# Side chains at a minibinder interface with isonitrile hydratase

Target sequence, isonitrile hydratase: MRRLGIYVFDGVEVIDFTAPLGVFAVARRLDPELDAFLLGDTLTPVKTTGNMLVIPRYDLDDRPDMDAFLVPGGIGTRAEMHNGRLLAFIRSLPQETLLVSVCTGSWIYGKAGLLDGIAATGRKHGDPSEKIVPIDRLAQIAPSCSIDRHRIVDAGRVITAGGISSGLETGLYLLLRFGYDEEFVDTVAYTMEYDRQWALLKGDRMVVTPSGSGGASR

Starting minibinder, 92 residues: FSEFAEKLFQKGVALRNERKRVAAKLQRRQAANDGRAPAYKARVGELTDEIRAARRTFQQLRRDTASIDDAQFSELLDDLQNLFEATERDMN

Co-folded model of the target and the binder:
Amino acid sequence: MRRLGIYVFDGVEVIDFTAPLGVFAVARRLDPELDAFLLGDTLTPVKTTGNMLVIPRYDLDDRPDMDAFLVPGGIGTRAEMHNGRLLAFIRSLPQETLLVSVCTGSWIYGKAGLLDGIAATGRKHGDPSEKIVPIDRLAQIAPSCSIDRHRIVDAGRVITAGGISSGLETGLYLLLRFGYDEEFVDTVAYTMEYDRQWALLKGDRMVVTPSGSGGASR
Amino acid sequence: FSEFAEKLFQKGVALRNERKRVAAKLQRRQAANDGRAPAYKARVGELTDEIRAARRTFQQLRRDTASIDDAQFSELLDDLQNLFEATERDMN
């Protein structure tokens, strides 16, 4: 069983978490060994930016093992990056668990100290009311991080992605990191009618390969 | 001031989350007509008071730092203000 855990919190951006969840839901139709589920700090309902109420299936204390943990963004990231329980939880995850973010979710990994010395990205275009553009704020939160502006930055254990709609590519890219071949992932993208965009956006990735034996950066 | 603001922010998040957790337990105990409901109700009241005290501390912090010209610090205080405003709406 390959499992993606997706964290949700008050003020989470709807597409940030529903897109990777939706990708995994489609992929499960082809391989039922895939699973994705929602986690919260508590089992109480969370209110999304879209006025949707969501009840997480698990909490931080009682949940399945995960092969990847995904932190989405949203206006609520601003409070969640100060959630000591969440930061401690992330730091306690096994080394083999992939750490994934969409949008401003990379701020949380930065606050946890997990972006030091690696390449990372995040949401690049801010809302008109923001004083500091989100990718610049990432640089302030994680000053030892190498900011990269590709849509997906894969630094090995830590995978950070851009804003909102990047959640679709993040879900598809995670299938590659879960060991599925490109044919399987292309089939999922085709089934979702996202195949043209997936093909066009494949080059918008930075993949760090320390040994070079596993593949080349694109 | 940044360290104090950070600690106050962490406290505010922790209080909000604990109050949500206890309020959910209270609702279940009231629905079950459980004799433990008064203790949970008292605890929710205590956490509400602590949240409002933390908000007053924040308001003083904002006054004491009004002359600081730092975009990162200003963003931190704006975020903390938004936490307390959202938390108050949820408690009402």

The binder meets the target with helices 1 and 3. Helix 1 lies across target Ala79, Glu80 and His82 and reaches loops bearing Asp10 and Asp41 to Thr44. Helix 3 faces target Arg78, Ile132, Arg137 and Gln140. Every structure and effect described here comes from a computer model of the interface, not from measurement.

Each mutant is made from, and compared with, the best design so far, called the template. A substitution is carried forward only if it improves on that template.

## Contacts along helices 1 and 3

Q: What happens on changing binder alanine 71 to aspartate?

A: The substitution is predicted to be neutral. Ala71, on helix 3, has no stable partner, and aspartate only grazes target Ile132, which cannot pair with its charge.

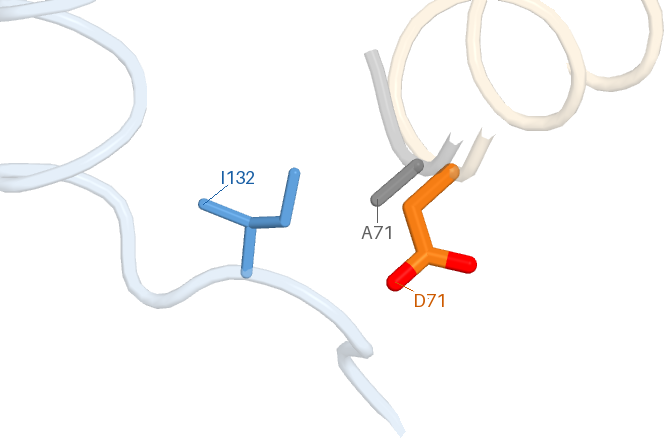
Alanine 71 to aspartate, with the old side chain in gray, the new one in orange and target Ile132 in blue. Each close-up shows one of several predicted models, with close polar atoms joined by dashes; only those that persist from model to model count as bonds in the text.

Q: How does binder arginine 16 to tyrosine fare?

A: Predicted affinity decreases. Arg16, on helix 1, forms a salt bridge with target Glu80, whereas tyrosine merely brushes target Asp10. An uncharged ring is probably a poor replacement for a positive group near these acidic residues.

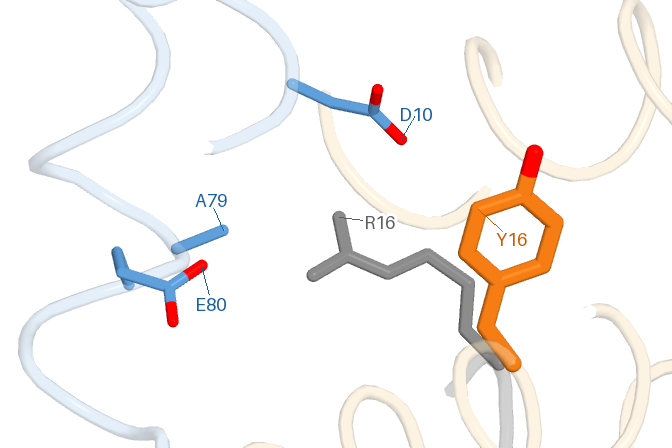
Arginine 16 to tyrosine, with target Asp10, Ala79 and Glu80.

Q: What is the effect of binder glutamate 6 to tryptophan?

A: It is strongly disfavored by the calculation. Glu6, early in helix 1, makes a hydrogen bond to target His82 and a salt bridge with target Lys111. With tryptophan, the model cannot place the binder reliably, so lost charge and added bulk both remain possible causes.

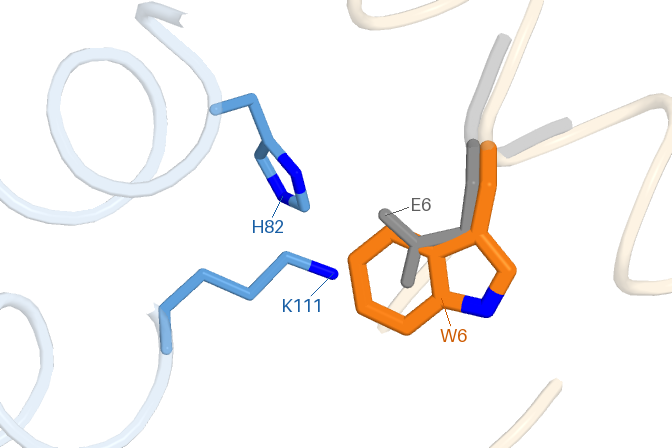
Glutamate 6 to tryptophan, with target His82 and Lys111.

Q: On helix 3, what follows from binder aspartate 79 to threonine?

A: The mutant is much less likely to bind, by the model. Asp79 rests against target Arg78 and forms a salt bridge with target Arg137. Threonine is similar in size but uncharged, which suggests that this basic patch needs an acid. The mutant's placement is too uncertain to reveal new contacts.

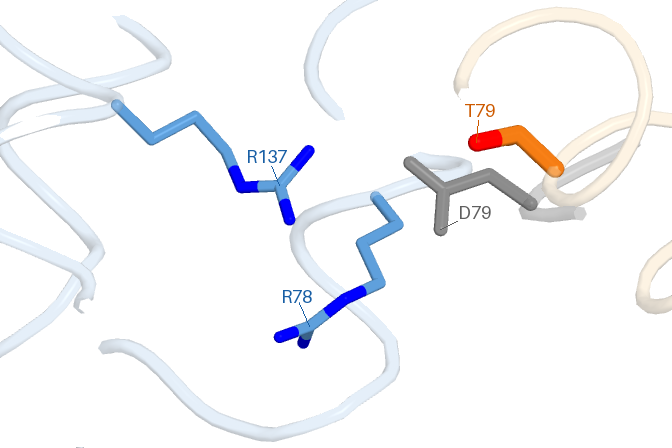
Aspartate 79 to threonine, with target Arg78 and Arg137.

Q: And binder aspartate 79 to phenylalanine?

A: Predicted affinity decreases sharply. An aromatic ring cannot reproduce the salt bridge to target Arg137, and again no dependable arrangement emerges. Since a small polar residue and a large nonpolar one both fare poorly, the missing negative charge is the likeliest shared cause.

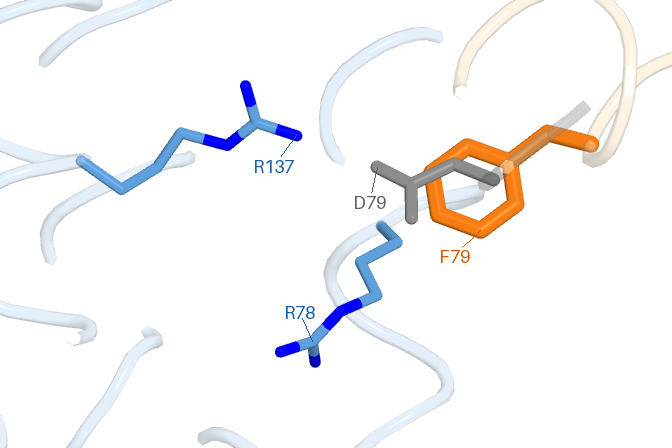
Aspartate 79 to phenylalanine, with target Arg78 and Arg137.

Q: How does binder glutamine 72 to threonine compare with the template?

A: The two perform about equally in silico. Gln72, on helix 3, lies against target Gln140, and threonine makes a hydrogen bond to that same residue. One contact seems to replace another of similar worth.

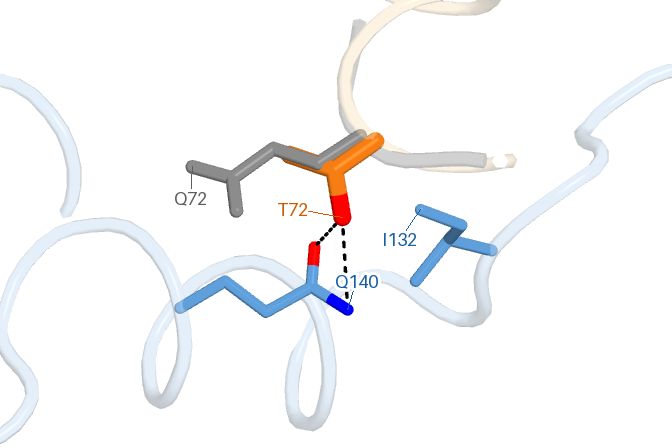
Glutamine 72 to threonine, with target Ile132 and Gln140.

## The middle of helix 1

Q: What does binder valine 13 to methionine do?

A: Predicted affinity is essentially unchanged. Val13 nestles against target Ala79, His82 and Asn83. The longer, flexible methionine keeps those contacts and also reaches target Glu80, so there appears to be room here, but little reward for filling it.

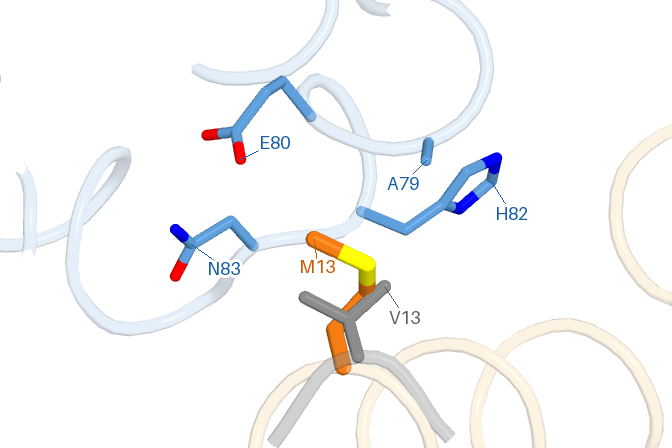
Valine 13 to methionine, with target Ala79, Glu80, His82 and Asn83.

Q: What about binder arginine 16 to lysine?

A: The calculation has no clear preference. Arginine's salt bridge to target Glu80 gives way to one between lysine and target Asp10. Set beside the tyrosine result, this suggests that keeping a positive charge matters more than which acid it meets.

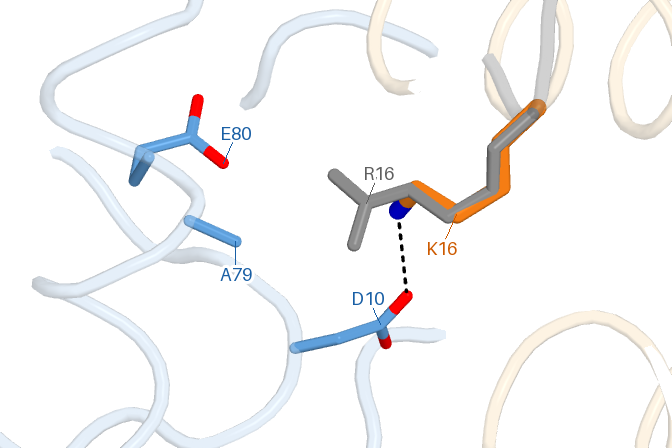
Arginine 16 to lysine, with target Asp10, Ala79 and Glu80.

## Beside the target's loops

Q: What comes of changing binder alanine 71 to arginine?

A: By the model, the mutant is about as likely to bind as the template. Arginine is long enough to lie against target Ile132, where alanine has no lasting contact, but that touch apparently adds little.

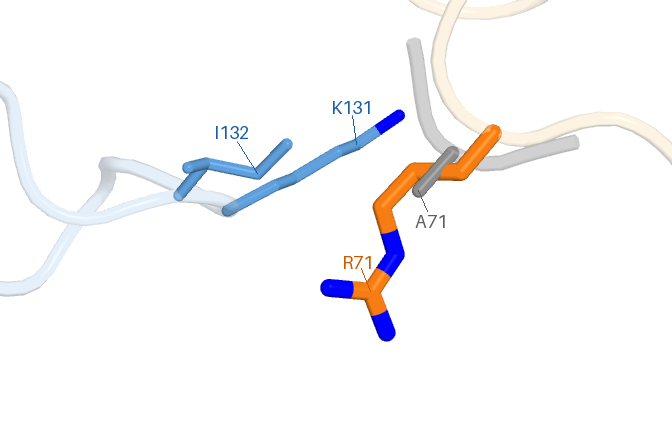
Alanine 71 to arginine, with target Lys131 and Ile132.

Q: How does the model respond to binder alanine 24 to glutamate?

A: The predicted effect is neutral. Ala24, on helix 1, just skims target Thr44. Glutamate sits more fully against it, and binder Lys20 gains a hydrogen bond to the backbone of target Pro45. The contacts do not explain why no benefit follows.

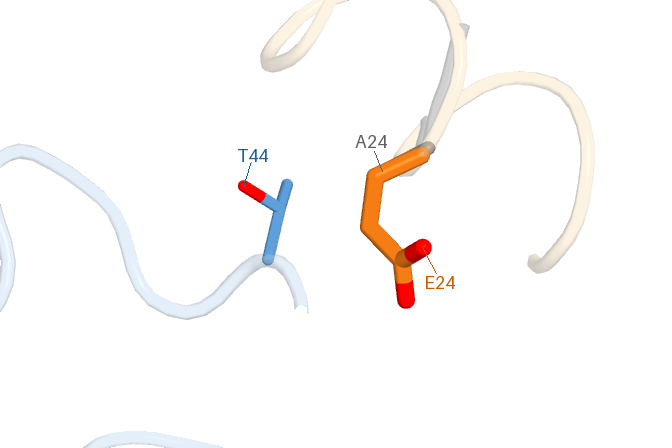
Alanine 24 to glutamate, with target Thr44.

Q: What is the result of binder alanine 71 to glycine?

A: The mutant roughly matches the template in silico. Neither residue engages the target consistently. With aspartate, arginine and glycine all tolerated, position 71 seems to contribute little to the interface.

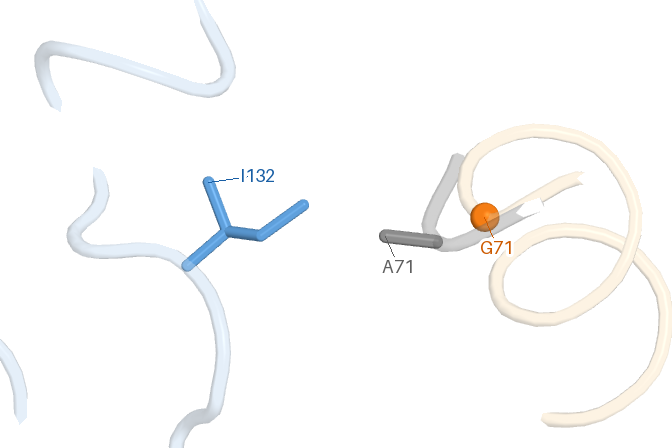
Alanine 71 to glycine, with target Ile132.

## The surface around target His82

Q: How does binder phenylalanine 9 to glutamine fare?

A: It is predicted to be highly deleterious. Phe9, on helix 1, presses against target Ala79 and His82. Glutamine still touches His82 and forms hydrogen bonds to it and to the backbone of target Arg78, but gives up Ala79. Elsewhere, binder Glu6 loses its hydrogen bond to target His82, binder Ser74 meets target Lys131, and binder Asp79 gains a salt bridge with target Arg78. The new contacts apparently cannot replace a broad aromatic surface, perhaps because polar groups must shed water to pair up.

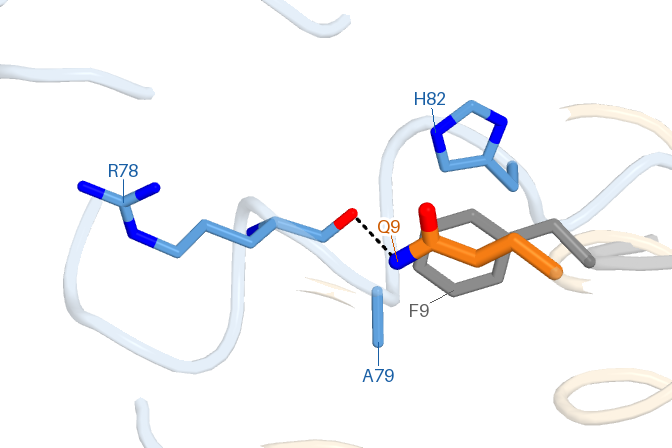
Phenylalanine 9 to glutamine, with target Arg78, Ala79 and His82.

## Along helix 3

Q: What happens with binder serine 74 to aspartate?

A: Predicted affinity stays about the same. Ser74 makes only glancing contact with target Lys131, and aspartate finds no regular partner. Placing an acid near a lysine does not guarantee a salt bridge.

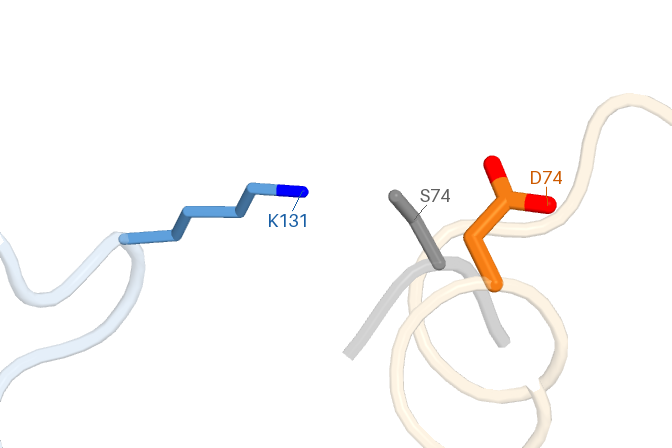
Serine 74 to aspartate, with target Lys131.

Q: What is the effect of binder aspartate 90 to alanine?

A: It is neither favored nor disfavored by the calculation. Asp90 lies near another negative charge, target Asp10. Alanine removes that pairing and makes no firm contact of its own, so any repulsion is probably weak.

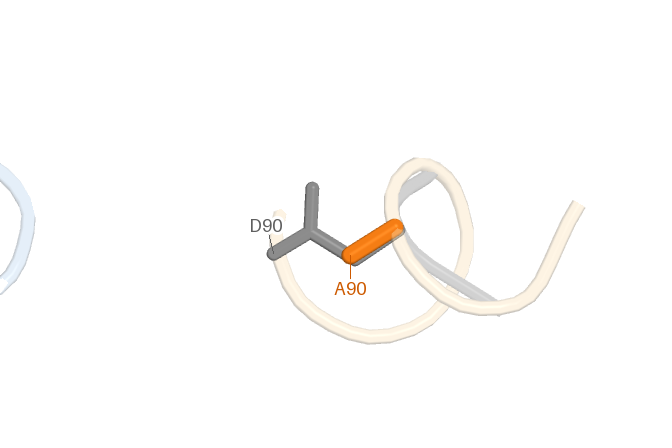
Aspartate 90 to alanine, with no target residue near enough to be drawn.

## Along helix 1

Q: What follows from binder serine 2 to phenylalanine?

A: The mutant outperforms the template in silico and takes its place, so Phe2 is carried forward. Neither side chain holds a steady contact with the target, and binder Glu6 loses its hydrogen bond to target His82. The contacts leave this gain unexplained.

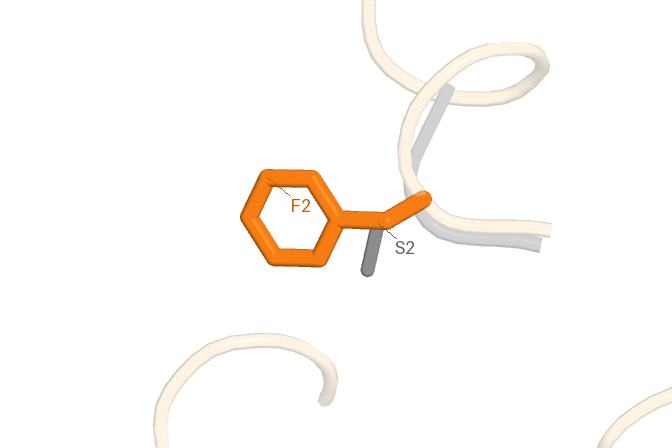
Serine 2 to phenylalanine, with no target residue near enough to be drawn.

Q: What does binder alanine 24 to leucine do?

A: Predicted affinity increases, and Leu24 joins Phe2 in the template. Where alanine only grazes target Thr44, leucine settles against target Leu43, and binder Asn17 adds close contact with target Asp41. Since glutamate is neutral here in the earlier template, the gain plausibly comes from matching nonpolar side chains rather than from size alone.

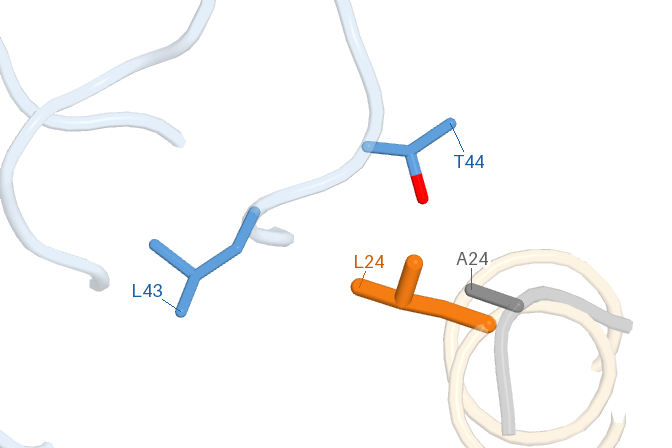
Alanine 24 to leucine, with target Leu43 and Thr44.

Q: How does binder glutamate 6 to glycine compare with this template?

A: It underperforms by a wide margin in silico. Glu6 still forms its salt bridge with target Lys111 in the template, while glycine makes no sustained contact. Glycine may also loosen the helix, but the similar result with tryptophan points to the lost charge pair as a common cause.

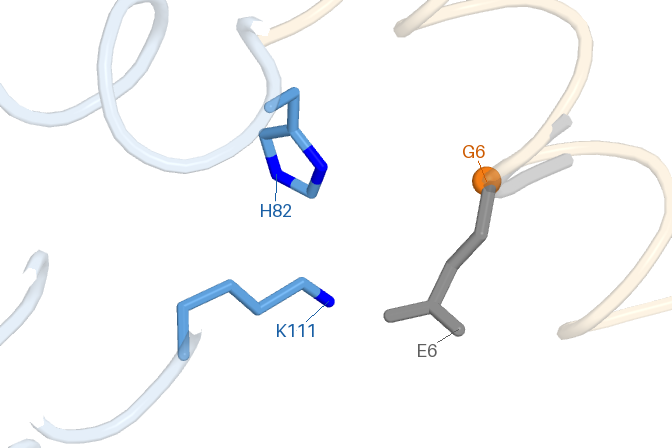
Glutamate 6 to glycine, with target His82 and Lys111.

Q: What comes of binder arginine 16 to methionine?

A: The mutant is less likely to bind, by the model. Methionine is long and flexible like arginine, but loses the salt bridge to target Glu80 and finds no stable replacement. Together with the tyrosine and lysine results, this supports a need for positive charge.

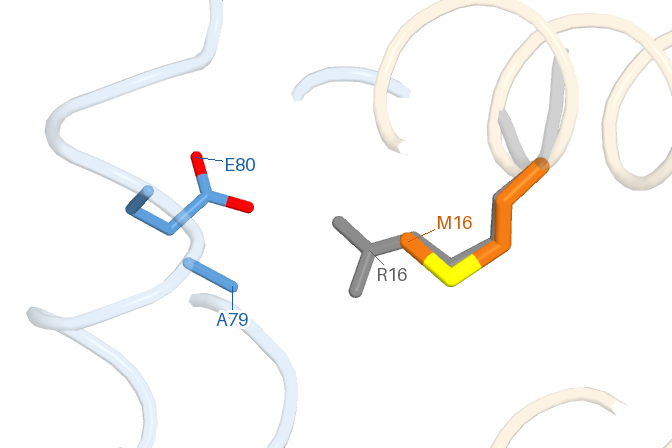
Arginine 16 to methionine, with target Ala79 and Glu80.

## The whole interface

The best design of the series combines serine 2 to phenylalanine with alanine 24 to leucine. The calculation favors it over the starting design, and its interface is predicted with confidence.

Final sequence: FFEFAEKLFQKGVALRNERKRVALKLQRRQAANDGRAPAYKARVGELTDEIRAARRTFQQLRRDTASIDDAQFSELLDDLQNLFEATERDMN

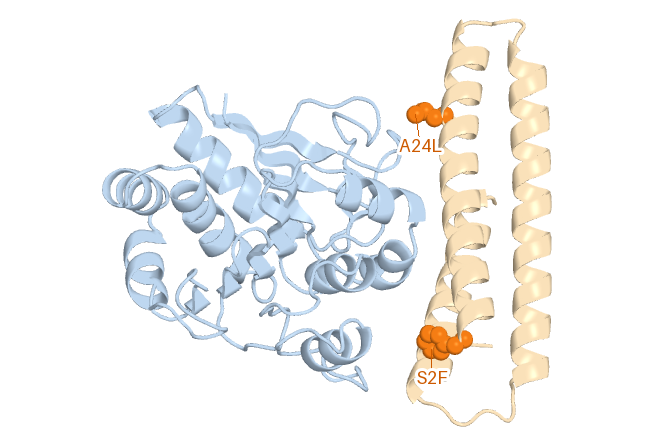
The final complex, with the target in pale blue, the binder in pale orange and the substituted side chains, Phe2 and Leu24, as orange spheres.

The predictions favor a binder that combines nonpolar packing with well-placed charges. Of the positions varied, three matter most: an acid at binder position 6 for target Lys111, an aromatic ring at 9 for target Ala79 and His82, and an acid at 79 for target Arg78 and Arg137. Position 16 calls for arginine or lysine, to pair with target Glu80 or Asp10. Leucine is favored at 24, against target Leu43, and phenylalanine at 2, for no evident reason.

Binder Gln10, Asn17, Lys20, Arg21 and Glu75 also contact the target, but their importance is untested. Positions 13, 71, 72, 74 and 90 tolerate the substitutions tried without a predicted gain.

The predictions argue against removing the charges at binder positions 6, 16 and 79, or trading the ring at 9 for a polar side chain, even one that adds hydrogen bonds. They favor side chains that suit the target's local chemistry over those that simply make more contacts.